# Redesigning a minibinder against Coq4

The target is the coenzyme Q (ubiquinone) biosynthesis protein Coq4 from Bacteroidota.

Target sequence: MKKIRLKLMLHLYSWSSSVYADIFKWNKKAWGISKEEFLTYPVGSIGHGLGLFYASKGFDVMAKLENHDVFHIITETGTEIQDEIAMQYLLLGNGKISLYLIGMITIGGILFPEHFKYYRRTFQKGRSLQKFHHIEFKTILHYQLTEFQIALYSKNIQVDLNK

Starting binder: GKSIKELIKEAKKVLPKIIKNLPKALKSQRKLLKVVIKEGKKDPDDDEEFEKKMNEFEKDATKVIKLLVKYFEIIEKIIKKLQ

Structure prediction before any mutation:
Amino acid sequence: MKKIRLKLMLHLYSWSSSVYADIFKWNKKAWGISKEEFLTYPVGSIGHGLGLFYASKGFDVMAKLENHDVFHIITETGTEIQDEIAMQYLLLGNGKISLYLIGMITIGGILFPEHFKYYRRTFQKGRSLQKFHHIEFKTILHYQLTEFQIALYSKNIQVDLNK
Amino acid sequence: GKSIKELIKEAKKVLPKIIKNLPKALKSQRKLLKVVIKEGKKDPDDDEEFEKKMNEFEKDATKVIKLLVKYFEIIEKIIKKLQ
């Protein structure tokens, strides 16, 4: 049963990501940056971190989805199916609303309900972070990743106040 | 095994059950999501409410999952016979 759920969700995710890129990002451009080129960015930068991400996971750069891949790096969220679902909950908490997000949350939540405590945590994480889902990361690939993360997390001291 | 016609007949029996049960899972998911979206409350009852709604959703979702798995197993068999 778990294998069939995973197969079904991976098929839907792959189809929806391709359709989403083709239809909803029709007028958007791929960054045109190869995996190898990302690795030439300054060590510690967002761009270099993305290069390491693609290299370590064996992923090809998927055109028009590069900005989403940065989200994995800045939020330190994995790439398993439950992590992709959790990413949408995180983005909802961060203030993002889209048809794709609603579909992923609905379908993913029904197919993998056993991870809902994880989804709850990522929603709260997204709510606690500075708003980032609107940022076009192509323009700041040279920026130091740790400095960006410090800024992202530093305005959310509320998590610490509830100790 | 079963002919393509028999497999289609089986799929037609499962589909109404999915249609019947999917709205229940959607409703319990919305109730659970409302609990998650509530902010500023640090109350032990909120944790109990979350667990109650989560358990209801898992129960409703599991029923839909079993029906979907059965349906797609049938579809997979049909595709195999068409090759």

Every structure and change in binding here is predicted, not measured.

## Leucine 32 to methionine, alanine 61 to methionine

The binder's Leu32 rests against the target's Phe116, and Ala61 against Ile110 and Pro113. How do two methionines affect binding?

Predicted binding suffers badly, with no reliable bound structure. Methionine may overfill alanine's space, though either substitution could be responsible.

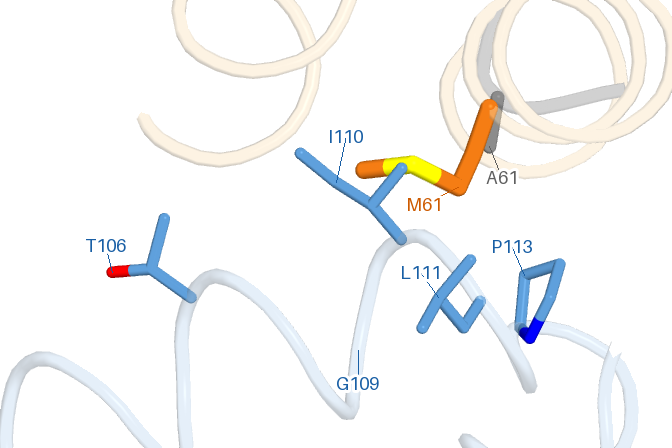
Alanine 61 to methionine, overlaid on the earlier pose near Ile110 and Pro113, with the old side chain gray, the new orange and target residues blue. The close-ups each come from a single predicted structure, whose polar contacts are dashed; some don't hold up in repeat predictions, and the text doesn't count them.

## Leucine 22 to valine, isoleucine 37 to methionine

Leu22 grazes the target's Ile110, while Ile37 meets Phe123 and hydrogen-bonds through its backbone to Arg127. Is binding tightened or loosened?

Seemingly neither, in the model. Met37 keeps both interactions. Val22 has no lasting contact, and the binder's Phe57 and Glu58 lose touch with Phe116 and Pro113 respectively. The starting design stays.

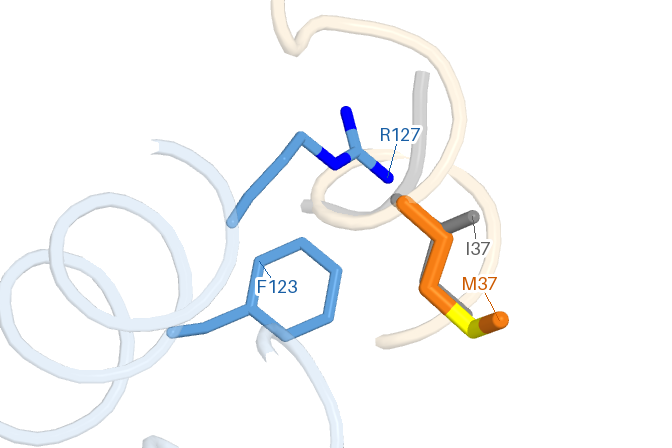
Isoleucine 37 to methionine, with the target's Phe123 and Arg127.

## Isoleucine 37 to leucine, glutamate 39 to arginine

Ile37 contacts the target's Phe123 and Arg127; Glu39, in the binder's loop, has no regular partner. Does this mutant bind better or worse?

Much worse, the prediction says, and its placement is uncertain. Arg39 could be repelled by the target's nearby arginines, but leucine's different branching may also matter.

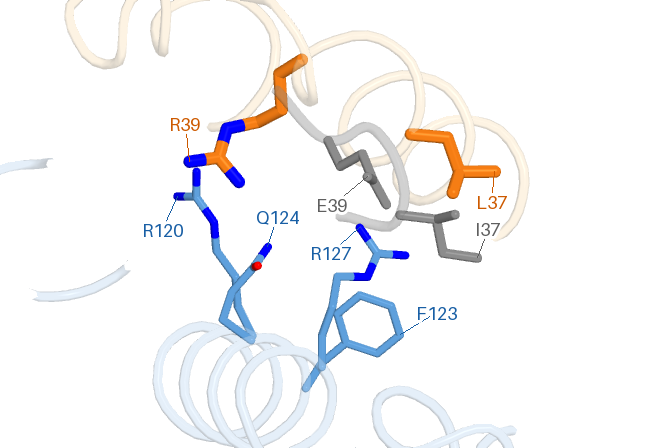
Isoleucine 37 to leucine and glutamate 39 to arginine, overlaid on the earlier pose near the target's Arg120, Phe123 and Arg127.

## Aspartate 47 to lysine, leucine 68 to threonine

The loop's Asp47 forms a salt bridge with the target's Arg120, and Leu68 brushes Leu111. What is the effect on binding?

Very unfavourable, as computed: no convincing complex forms. Lysine plausibly turns attraction into repulsion, while threonine may also weaken the binder's second helix.

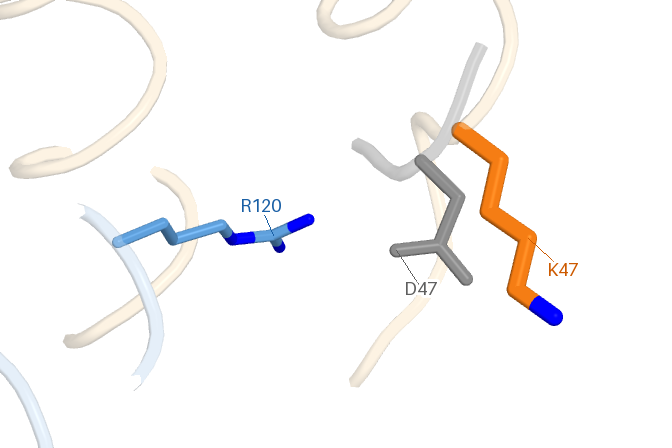
Aspartate 47 to lysine, overlaid on the earlier pose beside the target's Arg120.

## Phenylalanine 72 to tyrosine

Phe72, on the second helix, lies against the target's Leu8. Does adding a hydroxyl tighten or loosen binding?

It tightens predicted binding greatly. Tyr72 keeps Leu8 and also reaches Ile4 and Lys7. A ring with a polar tip probably suits this mix of greasy and charged side chains. This mutant becomes the best design so far.

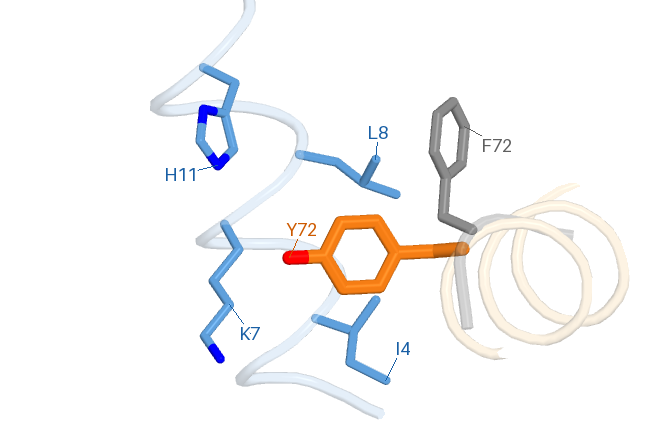
Phenylalanine 72 to tyrosine, with the target's Ile4, Lys7, Leu8 and His11.

## Aspartate 45 to asparagine

The loop's Asp45 makes salt bridges with the target's Lys117 and Arg121. Is asparagine better or worse?

Far worse: predicted binding drops, leaving no dependable pose. Asparagine is similar in size but neutral, so the charge appears to be what counts.

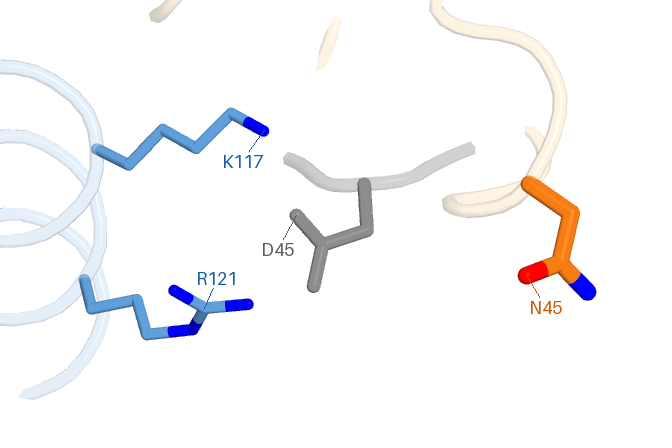
Aspartate 45 to asparagine, overlaid on the earlier pose beside the target's Lys117 and Arg121.

## Leucine 22 to valine, aspartate 47 to arginine

Leu22 just reaches the target's Ile110, and Asp47 pairs with Arg120. How does binding respond?

It is predicted to suffer severely, with no clear docking position. Val22 is tolerated in an earlier pair, so suspicion falls on another positive charge facing Arg120.

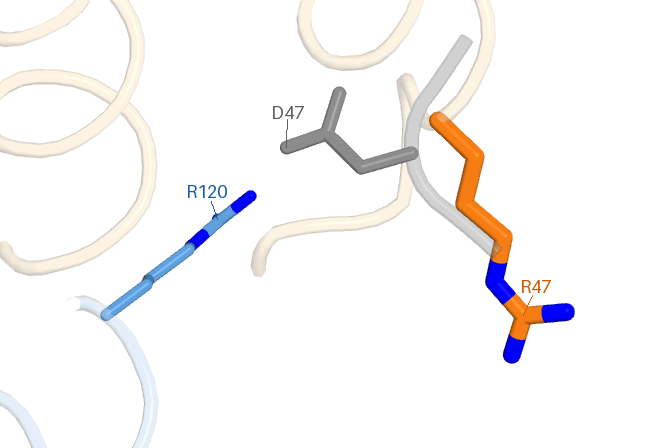
Aspartate 47 to arginine, overlaid on the earlier pose beside the target's Arg120.

## Leucine 22 to methionine, proline 44 to methionine

Leu22 skims the target's Ile110; Pro44 nestles against Arg120, Arg121 and Gln124. Is the grip tighter or looser?

Much looser, by the look of the prediction, which settles on no pose. Proline's rigidity may hold the acidic loop in shape, although Met22's share is unknown.

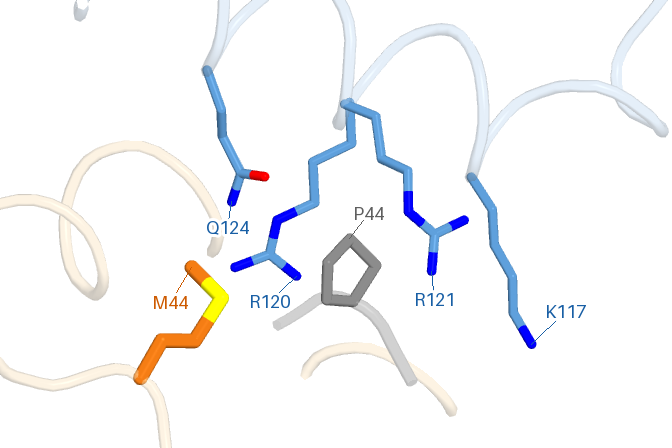
Proline 44 to methionine, overlaid on the earlier pose near the target's Arg120, Arg121 and Gln124.

## Aspartate 46 to asparagine

Asp46 sits between two salt-bridging aspartates but makes no sustained target contact. Does neutralising it help or hurt?

Neither; predicted binding is about the same, and Asn46 is equally unengaged. The loop's charges seem to matter where they have partners. Asp46 stays.

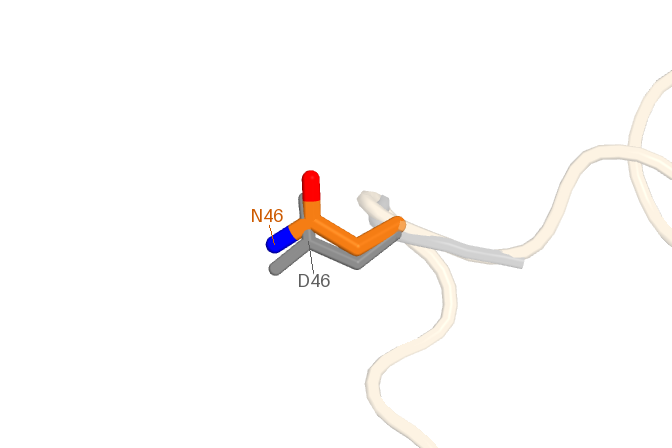
Aspartate 46 to asparagine, with no target residue close enough to draw.

## Glutamate 51 to glycine

Glu51, on the second helix, forms a salt bridge with the target's Lys117. What does removing its side chain do?

Computed binding is essentially unaltered. The bridge disappears, while the binder's Lys42 gains a backbone hydrogen bond with Arg120. That may compensate, or Asp45 may be partner enough for Lys117. Glycine is not carried forward.

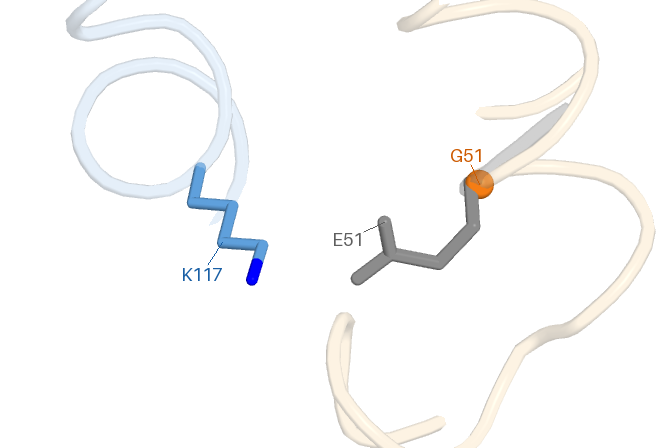
Glutamate 51 to glycine, with the target's Lys117.

## Alanine 61 to leucine, valine 69 to isoleucine

Ala61 tucks against the target's Ile110 and Pro113, and Val69 against Ile4. Do larger side chains tighten or loosen binding?

They loosen it sharply in the model, which finds no trustworthy complex. Both mutants that enlarge Ala61 fare badly, suggesting crowding, though neither isolates it.

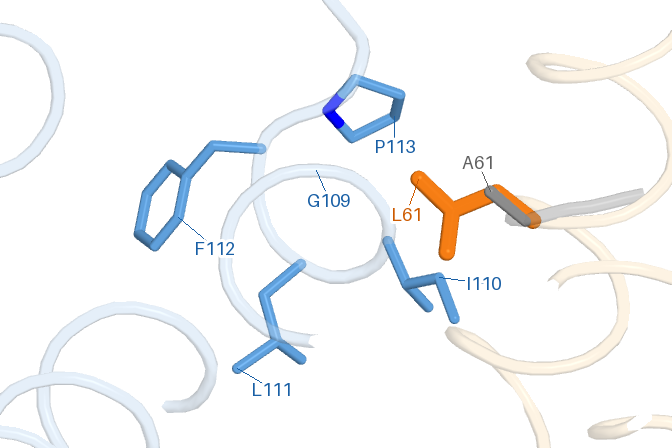
Alanine 61 to leucine, overlaid on the earlier pose near the target's Ile110 and Pro113.

## Phenylalanine 57 to tryptophan, tyrosine 72 to threonine

Phe57 covers the target's Gly109, Ile110, Pro113 and Phe116; Tyr72 covers Ile4, Lys7 and Leu8. Is this mutant a better or worse binder?

It is expected to be far worse, and cannot be placed with confidence. Tryptophan may be too bulky, threonine too short, or both.

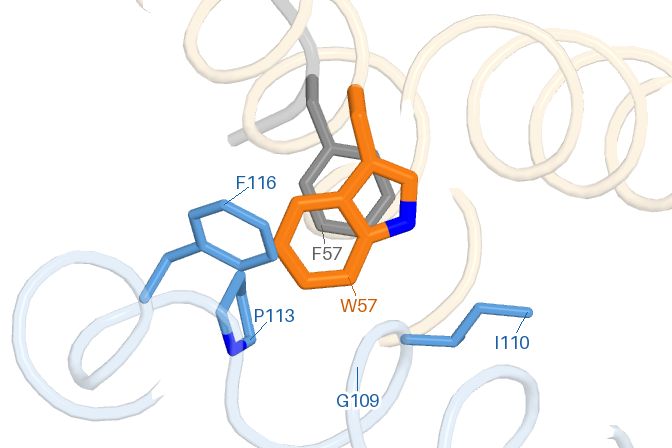
Phenylalanine 57 to tryptophan, with the target's Gly109, Ile110, Pro113 and Phe116.

## Phenylalanine 50 to isoleucine

Phe50 lies against the target's Phe116, Lys117 and Arg120. What effect does isoleucine have?

A strongly unfavourable one, with no reliable pose predicted. Greasiness alone seems insufficient: a flat ring can lie along lysine and arginine side chains in a way branched isoleucine cannot.

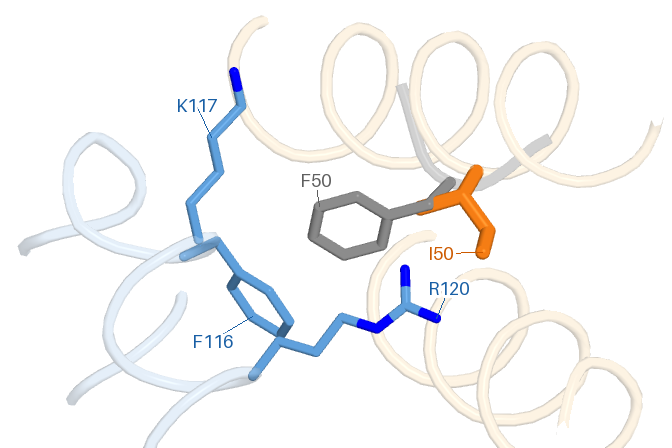
Phenylalanine 50 to isoleucine, overlaid on the earlier pose beside the target's Phe116, Lys117 and Arg120.

## Leucine 68 to isoleucine

Leu68 lightly touches the target's Leu8 and Leu111. Does its isomer tighten or loosen binding?

Apparently neither, as modelled. Ile68 makes the same glancing contacts, so either hydrophobic shape seems adequate. Leu68 remains.

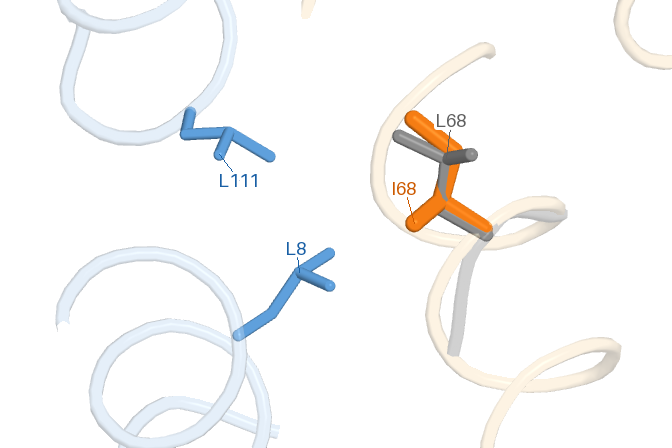
Leucine 68 to isoleucine, with the target's Leu8 and Leu111.

## Phenylalanine 50 to glutamate, tyrosine 72 to asparagine

Phe50 meets the target's Phe116, Lys117 and Arg120, and Tyr72 meets Ile4, Lys7 and Leu8. Do polar replacements bind better or worse?

Much worse; predicted binding drops and the pose is unresolved. Glutamate might seem a match for the positive charges, but losing two rings probably removes too much packing.

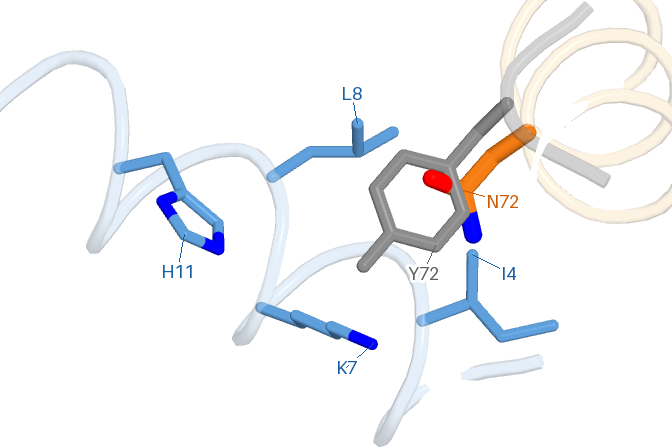
Tyrosine 72 to asparagine, with the target's Ile4, Lys7, Leu8 and His11.

## Leucine 32 to phenylalanine, leucine 33 to phenylalanine

On the first helix, Leu32 contacts the target's Phe116, while Leu33 grazes Tyr89 and Ile105. How do two new rings affect binding?

Computed binding suffers heavily, and no convincing arrangement emerges. One or both rings may be too large to fit.

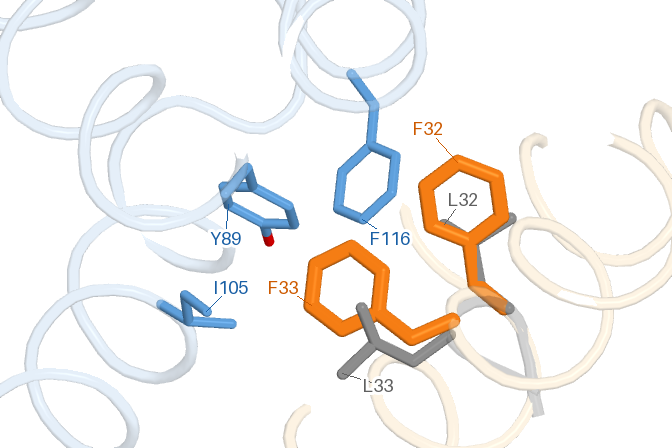
Leucines 32 and 33 to phenylalanine, overlaid on the earlier pose near the target's Tyr89, Ile105 and Phe116.

## Glutamine 29 to glutamate, valine 36 to isoleucine

Gln29 rests on the target's Thr106 and hydrogen-bonds to the backbone of Ile105 and Thr106. Val36 touches Arg120 and Phe123. Is binding tightened or loosened?

Tightened, by the look of the prediction. Glu29 loses the hydrogen bonds but stays against Thr106, while Ile36 adds Phe116 to valine's contacts. Fuller packing could explain the gain, though the substitutions are never tested apart. Both join Tyr72 in the best design so far.

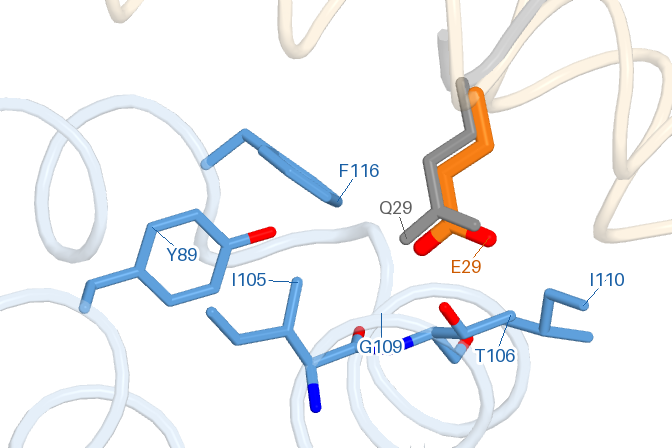
Glutamine 29 to glutamate, with the target's Ile105 and Thr106.

## Phenylalanine 50 to tyrosine

Phe50 still sits against the target's Phe116, Lys117 and Arg120. Is tyrosine better or worse here?

Far worse in the prediction, with no dependable complex. The ring survives, so the hydroxyl may lack room or a partner. With isoleucine also faring badly, the site seems to favor phenylalanine's particular shape and nonpolar edge.

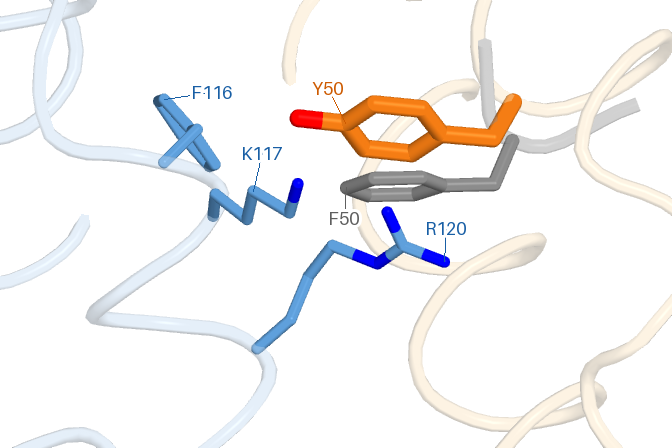
Phenylalanine 50 to tyrosine, with the target's Phe116, Lys117 and Arg120.

## What Coq4 wants from a binder

The best design overall carries glutamine 29 to glutamate, valine 36 to isoleucine and phenylalanine 72 to tyrosine. Its interface is modelled with confidence, and its predicted binding is far better than the starting design's.

Final binder: GKSIKELIKEAKKVLPKIIKNLPKALKSERKLLKVIIKEGKKDPDDDEEFEKKMNEFEKDATKVIKLLVKYYEIIEKIIKKLQ

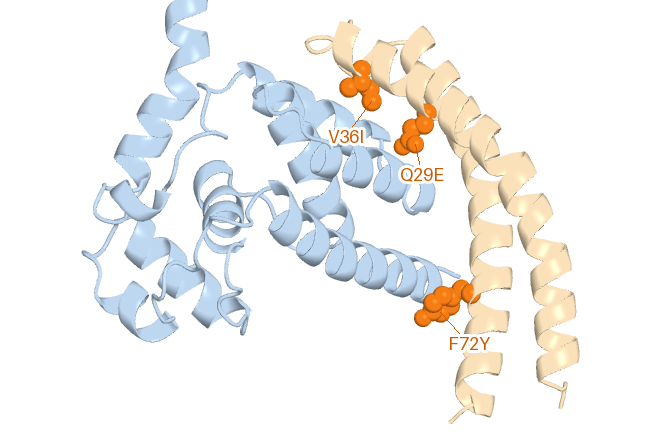
The final complex, with the target pale blue, the binder pale orange and side chains that differ from the start as orange spheres.

The predictions favor closely fitted hydrophobic side chains across the target's Ile110, Pro113, Phe116 and Phe123. On the binder, that means phenylalanine at 50 and, on evidence from paired substitutions, Leu32, Leu33, Ile36, Phe57 and a small Ala61. Met54 and Ile65 also pack against the target, but are untested. Against the target's Ile4, Lys7, Leu8 and His11, tyrosine at binder position 72 gives the clearest gain.

Opposite the target's Lys117, Arg120 and Arg121, the predictions favor an acidic loop: Asp45 above all, and probably Asp47 and Glu39, which both pair with Arg120 in the final model, with Pro44 likely helping to shape it. Binder positions 46, 51 and 68 tolerate some change.

The models argue against neutralising Asp45, putting positive charges at 39 or 47, adding bulk at 32, 33, 57 or 61, dropping the ring at 72, and replacing Phe50, even with tyrosine.